# Designing an antibody Fv against an XRE family transcriptional regulator

The target is an XRE family transcriptional regulator from Pseudomonadota: MGTRIRDKHKEWIKKPAYRQAYEALAPEFEIASAVIEARMRAGLSQAALARKIGTKQPAIARIEGGKLPSTATLQRIAKATGSKLRIRLEAAEAER

The starting heavy (HC) and light (LC) chains, each numbered sequentially: VH: QVQLVQSGAEVKKPGASVKVSCKASGYTSIFYLINWVRQAPGQGLEWIGVILPLFGVTWLDQKFKDRVTITVDKSTSTAYMELSSLRSEDTAVYYCARGNFLAPPLPYWGQGTLVTVSS VL: EIVLTQSPATLSLSPGERATLSCRASESLYYKYYNYLNWFQQKPGQPPKLLIHAAKILESGVPSRFSGSGSGTDFTLTISSLEPEDFAVYFCQQQYDDPLTFGGGTKVEIK

Computed backbone of the complex, before any changes:
């Protein structure tokens, strides 16, 4: 699968099964994607990032694979990658 | 530790089908993908296709579109690739490779399965 | 589809020498801060082994004598001082767009 999966996403979101799975796992998608992007932008391997935050490579692999980390872990990842962590809980939109 | 173990070597006649299995053990990502890649003797690597089991999405190289089926049995963590209407040029080592569809690399490869097609 | 051209096809060198392997893409592999070009090593009878992803990020357990460089369409794998275990075939592979494609390989062989 090429890195342009977001272009394919527009086509696949029209399928109910894909949309349902994506919506059910949106936090896992967004966090895993953010961690991967931050790590790669910093030029770090998973093992190198793990060392910088005081853990082992499998822990990073699990986060990038969809296991939700603690906010403390996310903050350590942000610091290690030169990133800023911002978290919001926004009001839900009223149904029409 | 992720480990991929493939089924054993197969010898087939032209026109037959072959189904290669790839069983994963160890840590499993929910965002995993499974690629199939082949290598004819003395040749380079050729991508066949990929499955994203979470979404039920399969993507194949156009040259294999009508001859390859890729499936996954989640209960056994086993992927399958079936190639039909075999020809002598399909003789190759077939590899499964597993990664995360949110990240670029394919770090985990099976040991390979030799499929020999001879008349 | 994206074509990857590797050169030279064969590189005959002695242990301790520096190896420089080239990979050229038919279009840019750059997207959002990094290049989607990977390097693999393959020895006879073995699956490919990932060495480098995103053009320059060394995989865990890969010796520091391996390095990757380049951007856009031109990429280089460098082995600073060849060890006996480094004589193998090396492939570049793009993960920018489907279908995924591989270079034809560079065989690094003992002189």
């Amino acid at each position: 699968m090429g890195t342009r999966i977001r272009d394919k996403h527009k086509e696949w979101i029209k399928k109910p099964a894909y949309r349902q799975a994506y919506e059910a796992l949106a936090p896992e998608f967004e966090i895993a994607s953010a961690v991967i992007e931050a790590r790669m932008r910093a030029g770090l391997s998973q093992a190198a990032l793990a060392r910088k935050i005081g853990t082992k490579q499998p822990a990073i692999a699990r986060i990038e694979g969809g296991k939700l980390p603690s906010t403390a872990t996310l903050q350590r990842i942000a610091k290690a990658t030169g990133s800023k962590l911002r978290i919001r809980l926004e009001a839900a939109e009223a149904e029409r | 530790q992720v480990q991929l173990v493939q089924s054993g070597a197969e010898v087939k006649k032209p026109g037959a089908s072959v189904k290669v299995s790839c069983k994963a053990s160890g840590y499993t990502s929910i965002f995993y993908l499974i690629n199939w890649v082949r290598q004819a003797p003395g040749q380079g690597l050729e991508w066949i296709g990929v499955i994203l089991p979470l979404f039920g999405v399969t993507w194949l190289d156009q040259k294999f579109k009508d001859r390859v089926t890729i499936t996954v049995d989640k209960s056994t963590s086993t992927a399958y690739m079936e190639l039909s209407s075999l020809r002598s040029e399909d003789t190759a080592v077939y590899y499964c490779a597993r990664g995360n569809f949110l990240a670029p690399p394919l770090p985990y490869w099976g040991q390979g399965t030799l499929v020999t097609v001879s008349s | 589809e994206i074509v990857l051209t590797q050169s030279p096809a064969t590189l005959s060198l002695s242990p301790g020498e520096r190896a420089t392997l080239s990979c050229r893409a038919s279009e840019s592999l750059y997207y959002k801060y990094y290049n989607y070009l990977n390097w693999f090593q393959q020895k006879p009878g073995q699956p490919p082994k990932l060495l480098i992803h995103a053009a320059k990020i060394l995989e865990s357990g890969v010796p520091s004598r391996f390095s990757g460089s380049g951007s856009g369409t031109d990429f280089t794998l460098t082995i600073s001082s060849l060890e006996p275990e480094d004589f193998a075939v090396y492939f570049c592979q793009q993960q920018y767009d489907d279908p995924l494609t591989f270079g034809g390989g560079t065989k690094v062989e003992i002189k």

All structures and binding effects here come from computation, not experiment.

## The LC and HC CDR1 loops

The first mutant, with arginine in place of LC Lys32 and phenylalanine in place of LC Tyr34, is predicted to bind more tightly than the start. The lysine has no lasting partner, whereas arginine forms a salt bridge with target Glu37, despite lying near target Arg6. The phenylalanine keeps target Met40 and adds target Glu37 and Arg41. Either mutation could be responsible, and both enter the template, the best design so far.

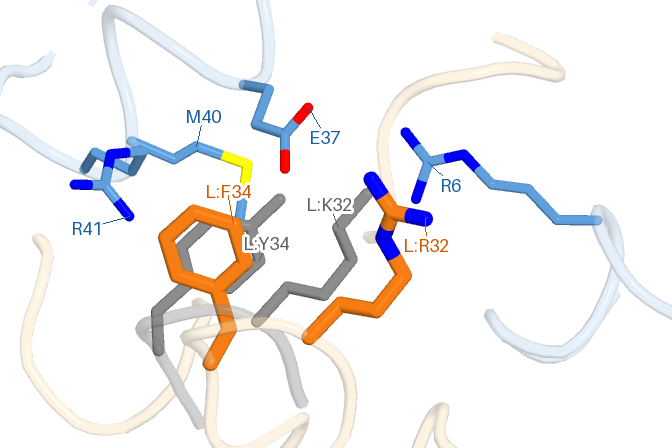
LC Arg32 and Phe34 (orange) replace the old side chains (gray) beside target Arg6, Glu37, Met40 and Arg41 (blue). Here and below, any dashes link polar atoms that lie close in one sampled model; some don't hold up in repeat predictions, and the text doesn't count them.

Arginine in place of HC Ser29, with lysine in place of LC Tyr31, scores below the template. The arginine gains a hydrogen bond to the backbone of target Ala61, but the lysine only grazes the target where tyrosine lay against Thr3 and Arg4. Losing the ring may outweigh the new bond.

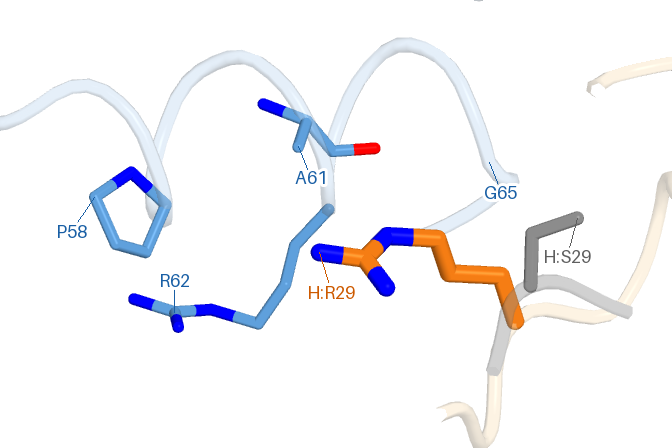
Arginine in place of HC Ser29, near target Ala61 and Gly65.

## Around target Phe29 and the amino terminus

Glutamine in place of HC Phe101 and histidine in place of LC Ile57 are predicted to weaken binding greatly. Glutamine meets target Glu64 instead of Ile5 and Phe29, while histidine keeps target Gly43 but loses Met40. Both give up hydrophobic contact, a plausible cause.

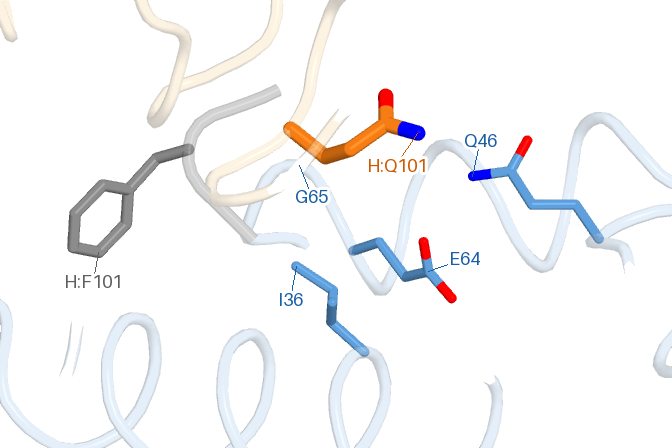
Glutamine in place of HC Phe101 near target Glu64, with the old binder overlaid on the new pose.

With tyrosine in place of HC Phe31 and isoleucine in place of HC Leu52, the mutant is predicted to bind more weakly. Tyrosine hydrogen-bonds to the backbone of target Phe29 but loses Glu28 and Ala32, while isoleucine adds target Trp12. Burying a hydroxyl may cost more than its bond repays.

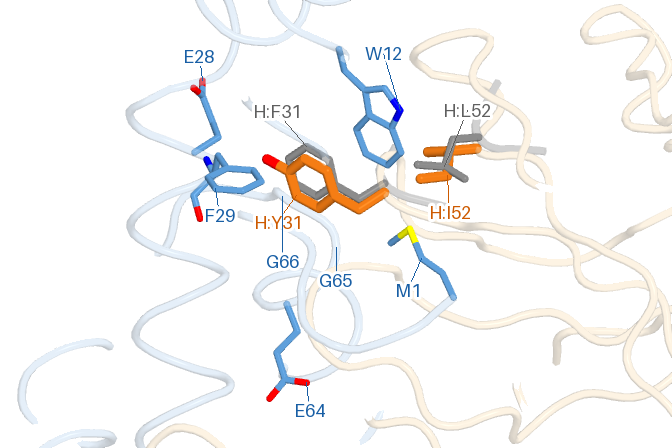
HC Tyr31 and Ile52 replace phenylalanine and leucine near target Met1, Trp12 and Phe29.

Leucine in place of HC Ile30, with tryptophan in place of LC Leu100, scores about level with the template, which stays. The new leucine preserves the contacts with target Leu25, Gly65 and Gly66 and adds Glu28. Neither side chain at LC position 100 engages the target firmly.

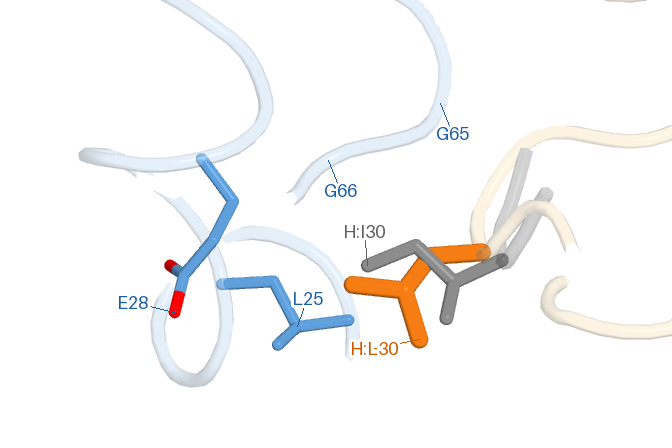
Leucine in place of HC Ile30, among target Leu25, Glu28, Gly65 and Gly66.

Tyrosine in place of HC Leu52, methionine in place of HC Phe101 and glutamate in place of LC Asp98 are together predicted to strengthen binding. Tyrosine spans target Met1 and Trp12, where leucine reached only Met1. Methionine loses target Phe29 but keeps Ile5 and gains a backbone hydrogen bond with Gly2, suggesting that a flexible hydrophobe can replace the ring. Glutamate retains only the salt bridge to target Lys8. All three join the template, their separate effects unknown.

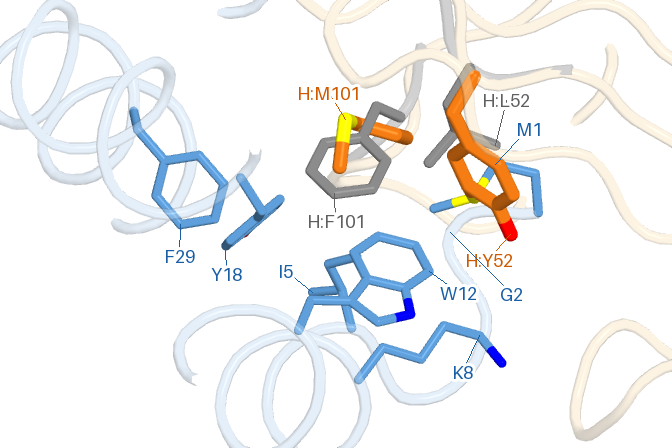
HC Tyr52 and Met101 replace leucine and phenylalanine near target Met1, Gly2, Ile5 and Trp12.

## The patch at target Tyr18 and the LC contacts

Leucine in place of HC Phe55, with glutamate in place of LC Tyr96, scores far below this template. Leucine holds target Tyr18 but loses Ala21. Glutamate trades the tyrosine's packing and backbone hydrogen bond at target Arg4 for salt bridges to Arg4 and Arg6. Exposed charge pairs compete with water and may not repay the lost aromatic surface.

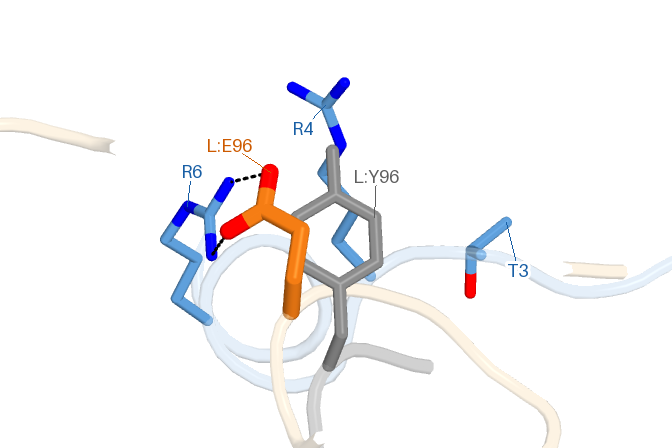
Glutamate in place of LC Tyr96, beside target Arg4 and Arg6.

A mutant with tyrosine in place of HC Phe31, asparagine in place of HC Phe55 and histidine in place of LC Tyr33 is predicted to bind far more weakly. The original rings touch target Phe29, Tyr18 and Arg41 respectively. The new complex cannot be modelled reliably, so contacts cannot explain the result.

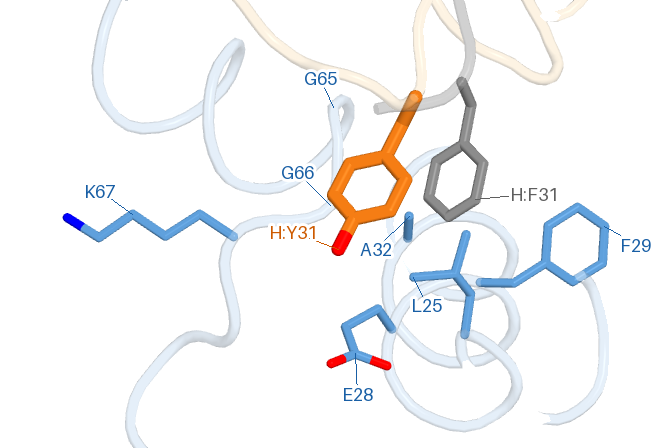
Tyrosine in place of HC Phe31, drawn with target Glu28, Phe29 and Gly65.

Tyrosines in place of both HC Phe31 and HC Phe55, with alanine in place of LC Glu59, score below the template. Both rings keep their partners, and HC Tyr31 adds hydrogen bonds to the backbone of target Leu25 and Phe29. The glutamate had only brushed target Ser45. These contacts explain little, though stripping water from the hydroxyls may be costly.

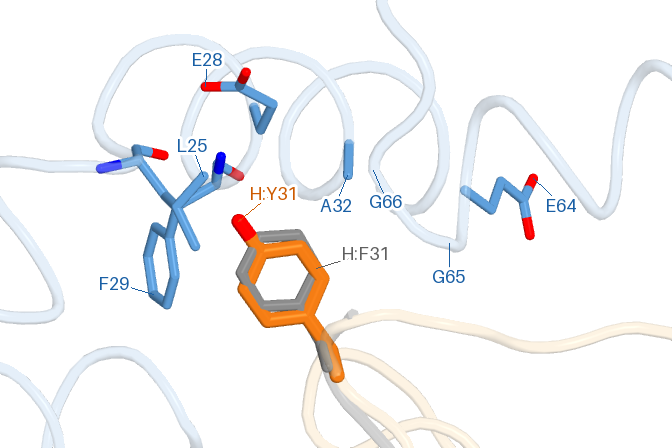
Tyrosine in place of HC Phe31, near target Leu25, Glu28 and Phe29.

Pairing leucine in place of HC Phe55 with phenylalanine in place of LC Tyr36 is predicted to weaken binding sharply. Leucine still meets target Tyr18 and Ala21, and phenylalanine still meets target Thr3. The cause may be indirect: HC Tyr52 loses target Trp12, and LC Tyr31 loses target Asp7.

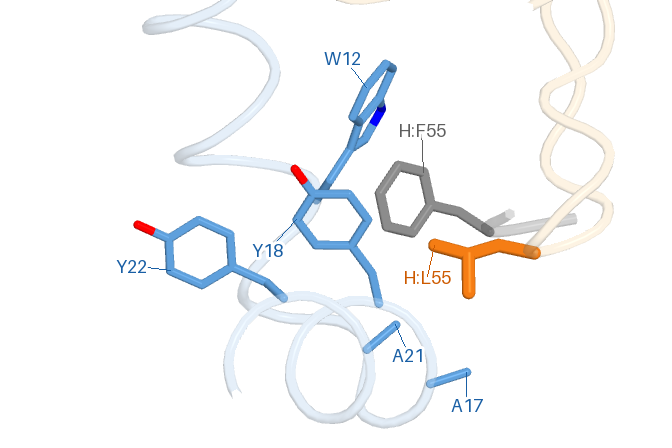
Leucine in place of HC Phe55, beside target Trp12, Tyr18 and Ala21.

## From target Phe29 to Ala47

Histidine in place of LC Tyr33, arginine in place of LC Ile57 and alanine in place of LC Ser60 give a mutant that scores below the template. Histidine keeps target Arg41. Arginine exchanges packing against target Met40 and Gly43 for a hydrogen bond to the Met40 backbone, and alanine cannot make the serine's bond to the backbone of target Ala47. Either loss could matter.

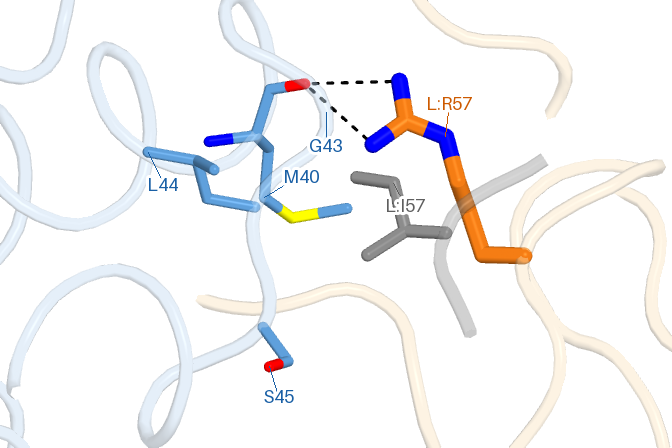
Arginine in place of LC Ile57, near target Met40 and Gly43.

Phenylalanine in place of HC Leu102, with alanine in place of HC Pro107, is predicted to strengthen binding. The phenylalanine keeps target Phe29, Ala32 and Ser33, reaches Ile5 and Ile36, and makes a backbone hydrogen bond with Gly2. It probably fills this largely hydrophobic site better. HC position 107 has no lasting contact either way, though removing proline could reshape the loop. Both mutations pass into the template.

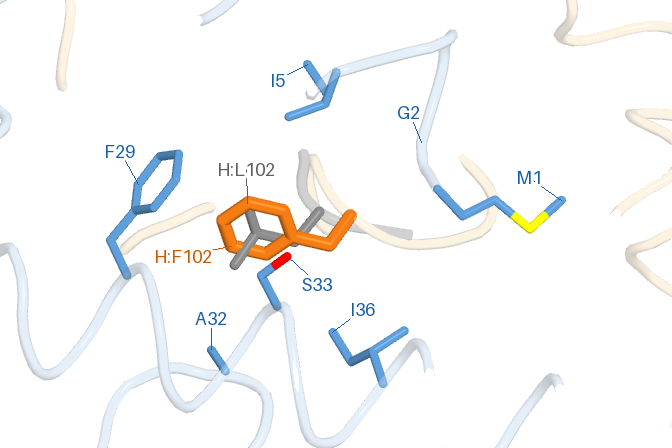
Phenylalanine in place of HC Leu102, among target Gly2, Ile5, Phe29 and Ile36.

## LC CDR1 and the loops around target Ile5

With serine in place of LC Tyr31, lysine in place of LC Arg32 and arginine in place of LC Phe34, the mutant scores far below the template. Serine loses target Arg4 and Asp7. Lysine lacks the salt bridge to target Glu37 yet stays near Arg6, and the new arginine retains only target Met40. Lost packing and unrelieved repulsion may both contribute.

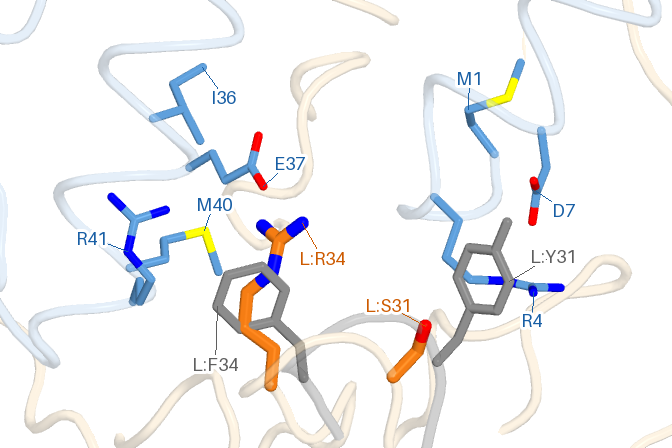
LC Ser31 and Arg34 replace tyrosine and phenylalanine near target Arg4, Asp7, Glu37 and Met40.

Threonine in place of LC Asn35, serine in place of LC Tyr36 and histidine in place of LC Ala54 are predicted to weaken binding greatly. Serine hydrogen-bonds to target Thr3 but no longer covers Met1, Gly2 and Arg4. Threonine loses a faint touch on target Met1, and histidine meets target Met40 instead of Met1. The LC's hold on the target's amino terminus appears to suffer.

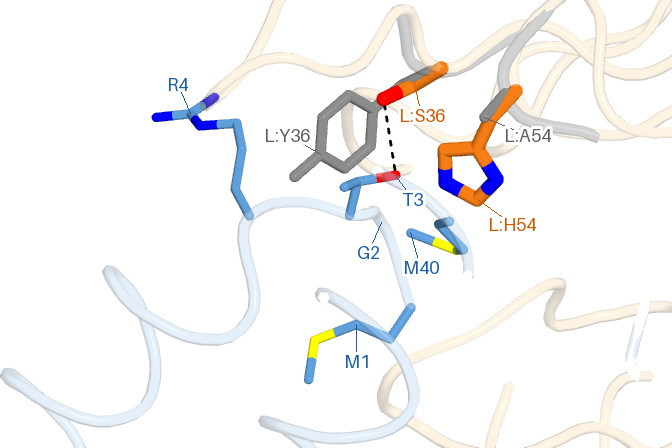
LC Ser36 and His54 replace tyrosine and alanine near target Met1, Thr3 and Met40.

Proline in place of HC Tyr52, with arginine in place of LC Tyr33, scores far below the template. Proline touches target Met1 rather than Ile5 and Trp12, and may distort its loop. Arginine stays against target Arg41, setting like charges together where a ring lay before.

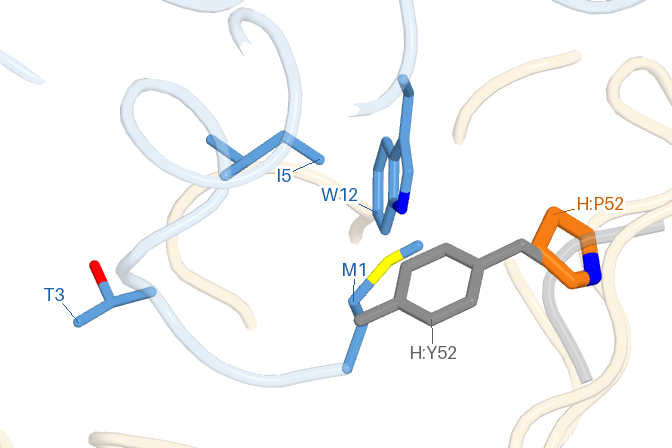
Proline in place of HC Tyr52, near target Met1, Ile5 and Trp12.

A mutant carrying tyrosine in place of HC Phe102 and glycine in place of LC Tyr36 is predicted to bind much more weakly. The new tyrosine gains target Arg6 but loses Phe29, Ala32 and the Gly2 bond, perhaps because its hydroxyl suits the site poorly. Glycine gives up target Met1, Gly2 and Arg4, so either mutation could be responsible.

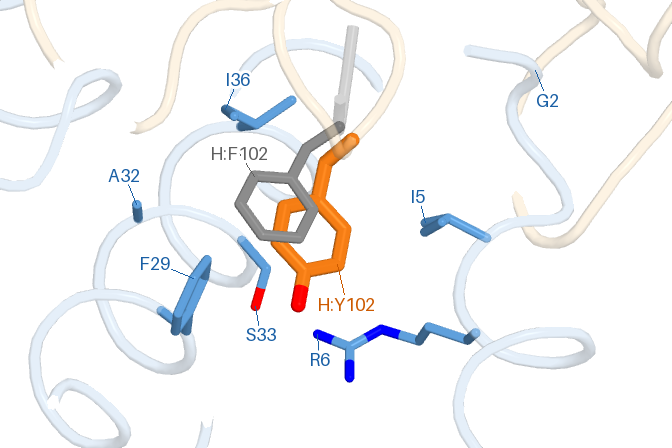
Tyrosine in place of HC Phe102, among target Ile5, Arg6, Phe29 and Ile36.

## The whole interface

The best design carries HC Tyr52, Met101, Phe102 and Ala107 with LC Arg32, Phe34 and Glu98, and is predicted to bind far more tightly than the start: VH: QVQLVQSGAEVKKPGASVKVSCKASGYTSIFYLINWVRQAPGQGLEWIGVIYPLFGVTWLDQKFKDRVTITVDKSTSTAYMELSSLRSEDTAVYYCARGNMFAPPLAYWGQGTLVTVSS VL: EIVLTQSPATLSLSPGERATLSCRASESLYYRYFNYLNWFQQKPGQPPKLLIHAAKILESGVPSRFSGSGSGTDFTLTISSLEPEDFAVYFCQQQYDEPLTFGGGTKVEIK

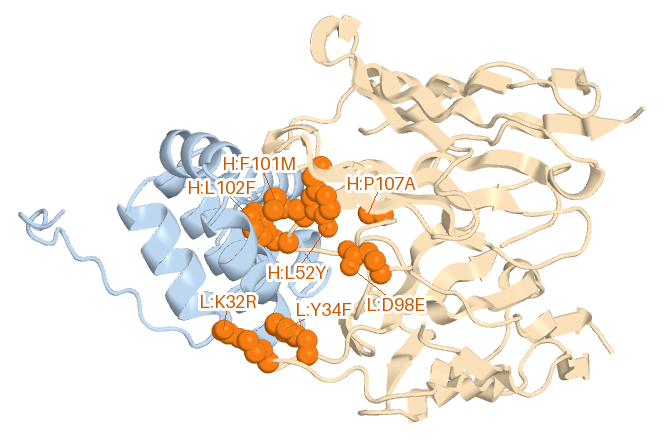
The final complex, with the target pale blue, the binder pale orange and the mutated side chains as orange spheres.

The predictions favor a hydrophobic HC surface: HC Met101 and Phe102 against target Ile5 and Phe29, HC Tyr52 against target Trp12, HC Phe31 beside target Phe29, and HC Phe55 on target Tyr18 and Ala21.

In the LC, they favor aromatic rings at positions 31, 36 and 96 along the target's amino terminus, and at 33 and 34 by target Arg41, with nonpolar LC Ile57 on target Met40. The favored design also pairs LC Arg32 with target Glu37, LC Asp97 with target Arg4, and LC Glu98 with target Lys8.

The predictions disfavor small or charged replacements for these rings, added hydroxyls at HC positions 31 and 102, and glutamine at HC position 101. Because every mutant combines mutations, these preferences are inferences. The recurring pattern is that a new hydrogen bond or salt bridge seldom makes up for lost packing on this target.